# Designing an antibody Fv against the Flammeovirga UPF0102 protein EI427_09145

Target sequence: MRSINTTAQKRFGTNGENIASKYLIDKGYTLLKRNYKYSYNEIDIICKKDRFLVFVEVKTRSSNDFGFPENHVSKKQINNITNAAIHYMETNNNSNYLVRYDIISITYTSNTIDIKHIEDAFY

Starting Fv: VH: QVQLVQSGAEVKKPGASVKVSCKASGYTSDTYTINWMRQAPGQGLEWMGWIFSFGNETKYADKFQGRVTFTLDTSISTAYMELSRLRSDDTAVYYCARGLGSSRFGAYWGQGTLVTVSS VL: DVVMTQSPLSLPVTLGQPASISCRSSQSVVNVFGNNRLHWYLQKPGQSPQLLIYKAILRFSGVPDRFSGSGSGTDFTLKISRVEAEDVGVYYCMQDLQGILTFGQGTKLEIK

Computed backbone of the complex, before any changes:
């Protein structure tokens, strides 16, 4: 059987960020920004909880995809996210928070949605 | 609330293998890291590696690369550590530990499993 | 690889007095987000290690506020403001930068 086509992947990606936002709110996070962009860098969700300012990348995939999205975070992606995070913190005066980078992986199976929240993804 | 219960003590001869189990309960996340450590009698803690539940990604300490294997059975919330080609200096208490959420540093520790390797 | 060096290795303390344990890493344990990847554990006699402090300064749930962590980069300190009998054991610092974990040698705290 063939995987979900490109059109379905775009719809999963758009719905994925909405699903991740609701998940984070339900878990007690305060959402601060979505789709934050600085220069060529973008962060899907910026939120906070307790003493943490959390920069979140949302990854979506179907059950037919090989591999897991978080296994492919490149040095360039890390640098891009870090640059955008620093700019956000300087612009919004959030220096009193401890910074955390999270990944929310959303997997669409035939009739279900599976959410994996990977806290503290960069060590 | 989170508990890790390890399998019982084992006595092995040099050259054999041992497989230690670590069963978790009381947690609500299905993304987690299990670290394995050991402690020889009268010695400090030594990290052996970790396994991450998402994708079964593993990291082995260089000292154990090629001799140790980590596996997960998520259906019964159990992690396994298998150490092969045992030597007398593998005699130690072996610990599993789970982080906060998916974090790599251990927050909840098992009770330890004594493995004795003697001829 | 990162080497973690604790001092002192043996720490006799009078009950009720403060105690301080130092941990030094051979290189910075700060990640790209500015987190100090440094954690403190206590192993009480006959018990498994237990987490006290994570990311240098954060107290783990249920840990008394007489325990505090400080430092950054390569130099870290665990302080106990007033030592109690239940604090006896071996204290370890540990770093997890880049997903490779290394422990200090341990500091044995005893009531003298």

The site combines the target's strand residues Phe52, Arg61, Leu98 to Tyr101, Ile103, Ser105 and Lys116 to Ile118 with helical residues Ile78, Thr82 and Ala85, the loop from Phe68 to Asn71, and the tail from Glu119 to Tyr123. Binder residues are marked HC (heavy chain) or LC (light chain), and unmarked residues belong to the target. Numbering is sequential along each chain.

At the start, HC Phe52 and HC Phe54 rest on Ile118, while LC Phe33 lies against Tyr101 and Phe122. Salt bridges join HC Asp30 to Lys116, and both LC Arg37 and LC Lys55 to Asp120.

Each mutant is built on and compared with the template, the best design so far. All structures and binding effects are computed rather than measured, and may be mistaken.

Mutant 1. With LC p.Lys55Asn + LC p.Asp96Tyr, predicted binding is essentially unchanged. LC Asn55 gives up the salt bridge to Asp120 and only grazes Phe52. LC Tyr96 hydrogen-bonds to Asp120, whereas the aspartate it replaces just brushed Tyr123. A hydrogen bond to the Phe122 backbone also passes from LC Asn31 to LC Arg37. Gains and losses may cancel, and the starting Fv remains the template.

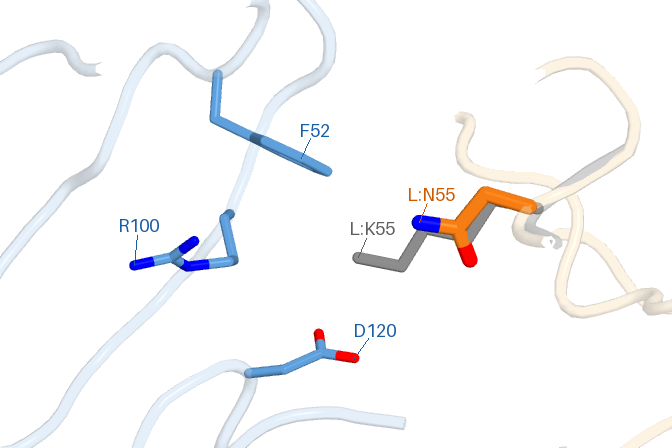
LC p.Lys55Asn near Phe52, Arg100 and Asp120, with the old side chain gray, the new one orange and target residues blue. Throughout, dashed lines are the polar contacts of just the one model drawn; the discussion ignores those that don't recur across predictions.

Mutant 2. HC p.Thr31Glu + HC p.Phe105Lys + LC p.Arg37Gln reduces predicted binding. The complex cannot be modelled reliably, so only the old contacts offer clues. HC Thr31 touches Lys116 and hydrogen-bonds to the His117 backbone, HC Phe105 skims Asp120, and LC Arg37 pairs with Asp120 while leaning on Tyr123. Neutral glutamine cannot keep that salt bridge, which is one possible cost.

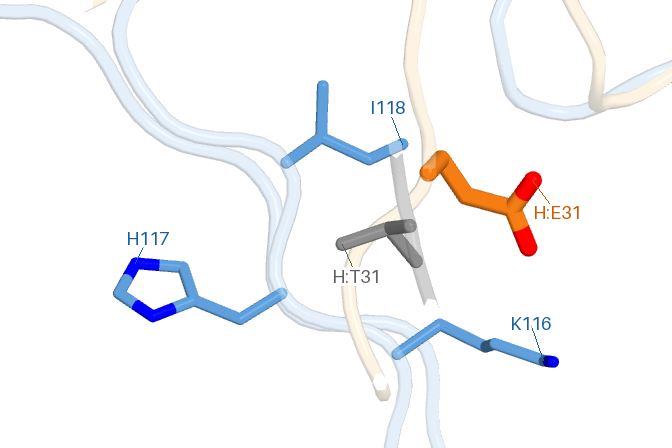
HC p.Thr31Glu beside Lys116, His117 and Ile118.

Mutant 3. On making HC p.Gly55Phe + LC p.Asn31Lys + LC p.Val32Ile, computed binding goes up sharply. HC Gly55 hardly reached Phe68, but the new ring rests on Arg61. LC Ile32 settles against Ile78, Tyr101 and Phe122, where valine only grazed the helix. LC Lys31 loses the asparagine's hydrogen bond to the Phe122 backbone and finds no lasting partner, while LC Phe33 trades Tyr101 for Ile86. Burying more nonpolar surface plausibly explains the gain, though no change is tested alone. This mutant becomes the template.

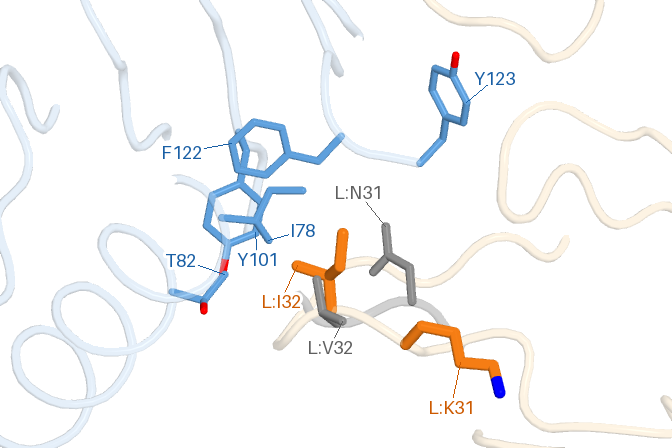
LC p.Val32Ile + LC p.Asn31Lys with Ile78, Thr82, Tyr101, Phe122 and Tyr123.

Mutant 4. For HC p.Ser53Pro + LC p.Lys31Asp + LC p.Gln98Gly, predicted binding is improved. LC Asp31 lies against Phe122, a contact the lysine lacked. LC Gly98 keeps the main-chain hydrogen bond with Tyr123, which needs no side chain. Neither residue at HC 53 holds the target steadily, although proline might stiffen the loop. Nearby, HC Phe54 gains Ser105 and loses Glu70, and HC Phe55 gains His72. All three changes are carried forward.

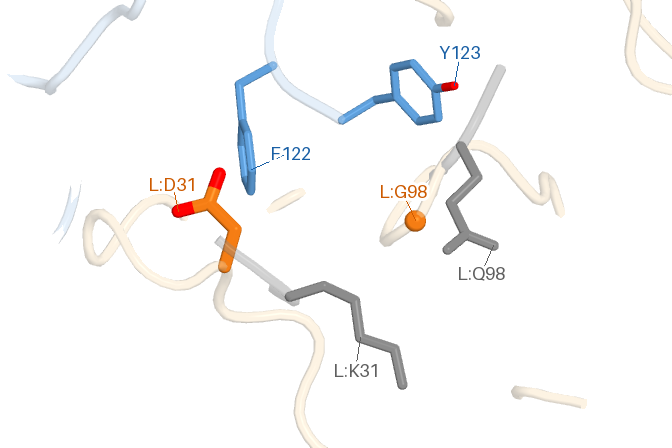
LC p.Gln98Gly + LC p.Lys31Asp next to Phe122 and Tyr123.

Mutant 5. HC p.Phe55Tyr + LC p.Asp96Ser improves predicted binding. In the template, HC Phe55 sits on Asn71, His72, Ile103 and Ile118. Tyrosine keeps Asn71 and Ile118 but exchanges the others for Pro69 and Glu70, and its hydroxyl may suit this partly polar loop. LC 96 has no stable target contact before or after, yet removing a negative charge could help indirectly opposite the acidic tail. Both changes enter the template.

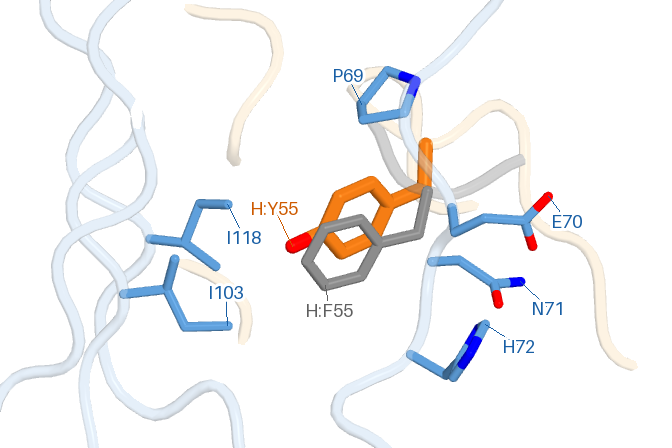
HC p.Phe55Tyr among Pro69, Glu70, Asn71, His72, Ile103 and Ile118.

Mutant 6. With HC p.Phe54Leu + LC p.Tyr54Phe + LC p.Ile57Ser, computed binding goes down. HC Leu54 retains Lys116 and Ile118 but misses Pro69 and Ser105, which the larger ring also covered. LC Ser57 gives up the isoleucine's contact with Leu98, and LC Phe54 loses a faint touch on Phe52. Thinner packing in both chains is the likely cause.

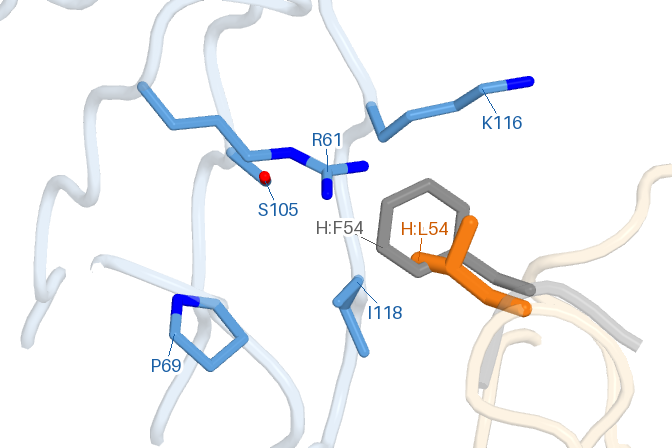
HC p.Phe54Leu with Pro69, Ser105, Lys116 and Ile118.

Mutant 7. After HC p.Asp30Tyr + HC p.Tyr55Pro + LC p.Asp31Glu, predicted binding is greatly reduced. No trustworthy structure emerges, so the new contacts are unknown. The changes remove the charge that pairs HC Asp30 with Lys116, take away the ring spanning Pro69 to Asn71 and Ile118, and lengthen a side chain resting on Phe122. Any of these could contribute.

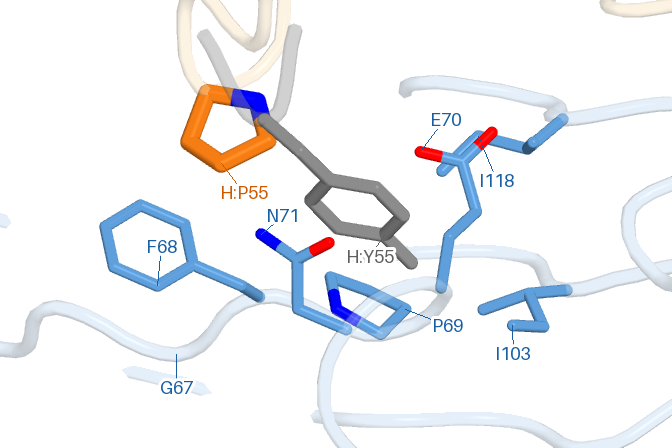
HC p.Tyr55Pro by the Gly67 to Asn71 stretch, Ile103 and Ile118.

Mutant 8. HC p.Thr31Tyr + LC p.Arg37Lys sends computed binding down steeply. HC Tyr31 still meets Lys116 but loses the threonine's contact with Ile118. LC Lys37 keeps the hydrogen bond to the Phe122 backbone but not the salt bridge to Asp120. Arginine's broad guanidinium group can serve two partners at once, so preserving the charge alone may be insufficient.

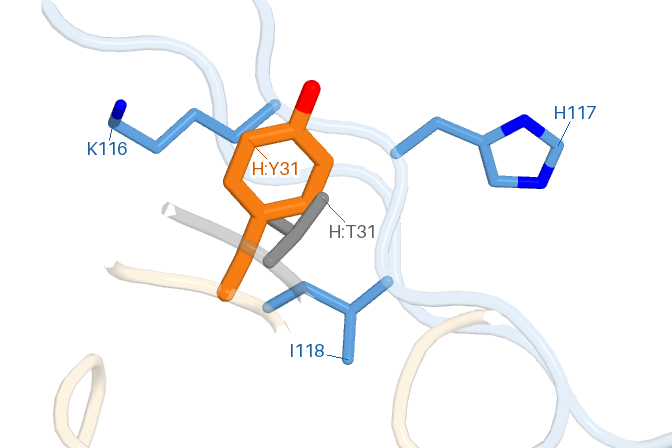
HC p.Thr31Tyr alongside Lys116, His117 and Ile118.

Mutant 9. For HC p.Phe54Glu + HC p.Tyr55His + HC p.Arg104Ala, predicted binding is much reduced. HC Glu54 leaves the phenylalanine's patch for Asn71 and brings its charge close to Glu70, where repulsion is likely. HC His55 retains only Pro69, while HC Ala104 still touches Tyr123 as arginine did. The hydrogen bond from HC Glu57 to Tyr123 and the contact of LC Ile57 with Leu98 also disappear.

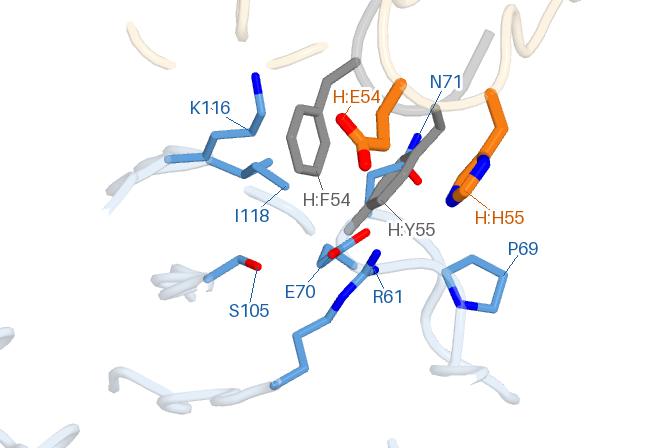
HC p.Phe54Glu + HC p.Tyr55His with Pro69, Glu70, Asn71, Ser105, Lys116 and Ile118.

Mutant 10. With HC p.Leu100Phe + HC p.Arg104His + LC p.Ile57Leu, computed binding goes down. HC 100 remains at the fringe of Glu119, and HC 104 stays on Tyr123. LC Leu57, branched differently from isoleucine, leaves Leu98 and merely brushes Arg51, while LC Asp31 loses Phe122. These losses may outweigh new hydrogen bonds from the HC Phe54 backbone to Asn71 and from HC Tyr55 to the Ala121 backbone.

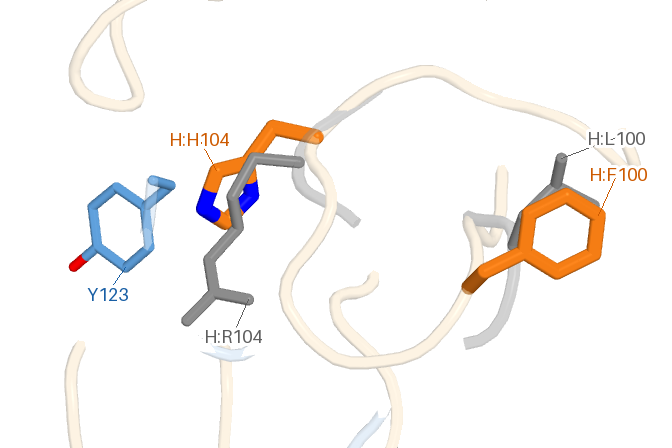
HC p.Arg104His + HC p.Leu100Phe shown with Tyr123.

Mutant 11. HC p.Tyr55Lys + LC p.Gly98Tyr + LC p.Gly99Ala strongly reduces predicted binding. Of the tyrosine's partners, HC Lys55 keeps only Asn71. Neither new LC residue holds the target, and the main-chain bond from LC 98 to Tyr123 is gone, perhaps because the loop needs glycine's freedom. Tyr123 now meets LC Asp31, LC Ile32 and LC Arg37 and leaves HC Trp50, suggesting a rearranged tail.

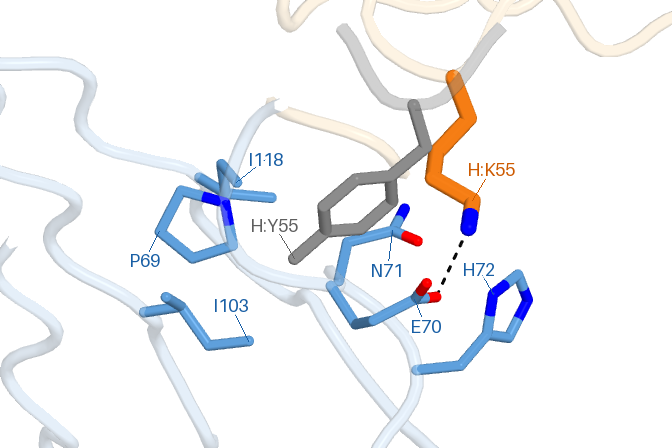
HC p.Tyr55Lys near Pro69 to His72, Ile103 and Ile118.

Mutant 12. On making HC p.Pro53Val + LC p.Gly98Phe, computed binding goes far down. The modelled complex is too uncertain to interpret. In the template, HC Pro53 only skims Phe68 and LC Gly98 binds Tyr123 through its backbone. Proline and glycine both have unusual backbone preferences, so altered loop shape is a reasonable guess.

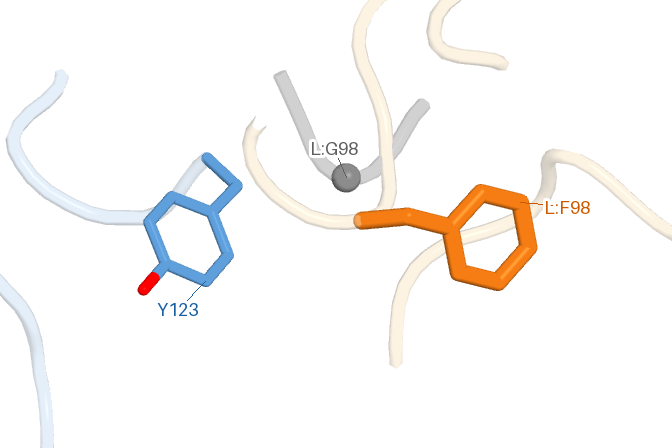
LC p.Gly98Phe beside Tyr123.

Mutant 13. After LC p.Phe33Tyr + LC p.Leu58Phe, predicted binding is reduced. LC Tyr33 keeps Thr82, Val99, Tyr101 and Phe122 and adds a hydrogen bond to Thr82. LC Phe58 keeps Phe52 and Leu98 and adds Arg51. The contacts do not explain the decline, though crowding or the cost of stripping water from a hydroxyl might.

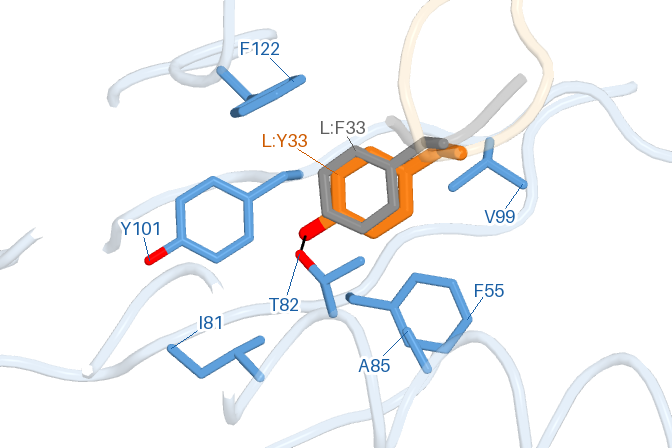
LC p.Phe33Tyr among Thr82, Ala85, Val99, Tyr101 and Phe122.

Mutant 14. HC p.Phe54His + HC p.Tyr55Gly brings computed binding down. HC His54 holds Lys116 and Ile118 and hydrogen-bonds to Glu70, but lets go of Pro69 and Ser105. HC Gly55 offers only a glancing touch on Pro69 in place of the tyrosine's broad contact. The new polar bond apparently cannot repay the lost packing.

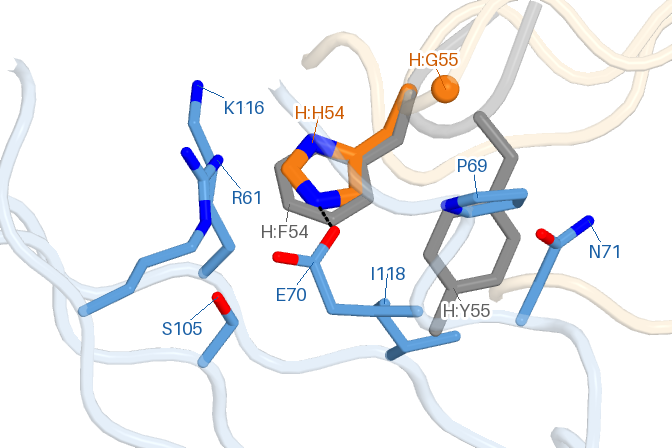
HC p.Phe54His + HC p.Tyr55Gly with Pro69 to Asn71, Ser105, Lys116 and Ile118.

Mutant 15. With HC p.Phe54Tyr + HC p.Arg104Tyr + LC p.Leu58Tyr, predicted binding is sharply reduced. Each tyrosine preserves its predecessor's packing and adds a hydrogen bond: HC Tyr54 to Ser105, HC Tyr104 to Tyr123, and LC Tyr58 to the Arg51 backbone. Elsewhere, HC Glu57 loses its bond to Tyr123 and LC Asp31 leaves Phe122. A disturbed tail may contribute, but the contacts do not readily account for so large a drop.

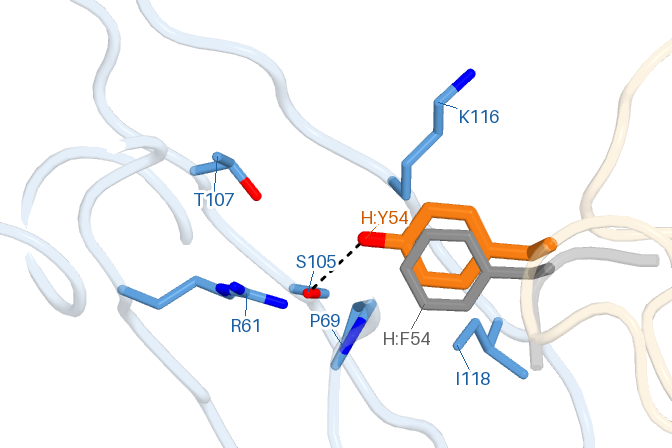
HC p.Phe54Tyr near Pro69, Ser105, Thr107, Lys116 and Ile118.

The best design overall is mutant 5, whose predicted binding is greatly improved over the start. Its net changes are HC p.Ser53Pro + HC p.Gly55Tyr + LC p.Asn31Asp + LC p.Val32Ile + LC p.Asp96Ser + LC p.Gln98Gly.

Final Fv: VH: QVQLVQSGAEVKKPGASVKVSCKASGYTSDTYTINWMRQAPGQGLEWMGWIFPFYNETKYADKFQGRVTFTLDTSISTAYMELSRLRSDDTAVYYCARGLGSSRFGAYWGQGTLVTVSS VL: DVVMTQSPLSLPVTLGQPASISCRSSQSVVDIFGNNRLHWYLQKPGQSPQLLIYKAILRFSGVPDRFSGSGSGTDFTLKISRVEAEDVGVYYCMQSLGGILTFGQGTKLEIK

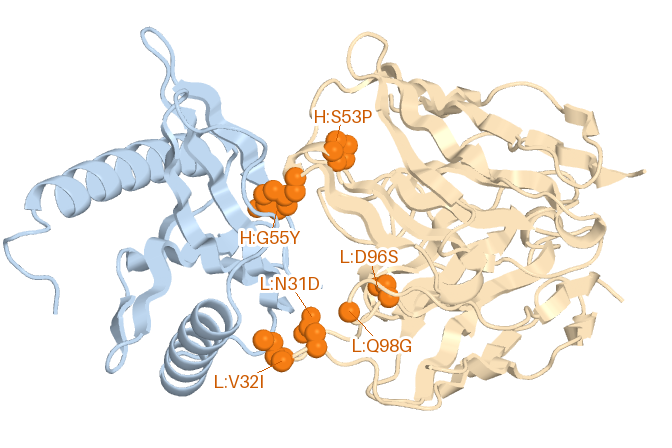
The whole final complex, with the target pale blue, the binder pale orange and side chains that differ from the start as orange spheres.

What does this target want from a binder? Every mutant combines changes, so preferences at single positions are inferences. The predictions favor two neighboring rings between Ile118 and the Pro69 loop: phenylalanine at HC 54 and tyrosine at HC 55, supported on Ile118 by HC Thr31 and HC Phe52. They also favor nonpolar side chains on the light chain, with LC Ile32 and LC Phe33 against Thr82 and Phe122, and LC Ile57 and LC Leu58 against Leu98.

Around this packing, the favored model pairs HC Asp30 with Lys116, and LC Arg37 and LC Lys55 with Asp120. The tail is further held by backbone hydrogen bonds involving HC Ser102, LC Arg37 and LC Gly98, by LC Asp31 on Phe122, and by HC Trp50, HC Glu57 and HC Arg104 on Tyr123.

The predictions argue against smaller or charged residues at HC 54 and HC 55, replacements for LC Arg37, and bulky rings at LC 98. They also discourage adding hydroxyls to the already well-seated HC Phe54 and LC Phe33, where extra hydrogen bonds accompany lower computed binding.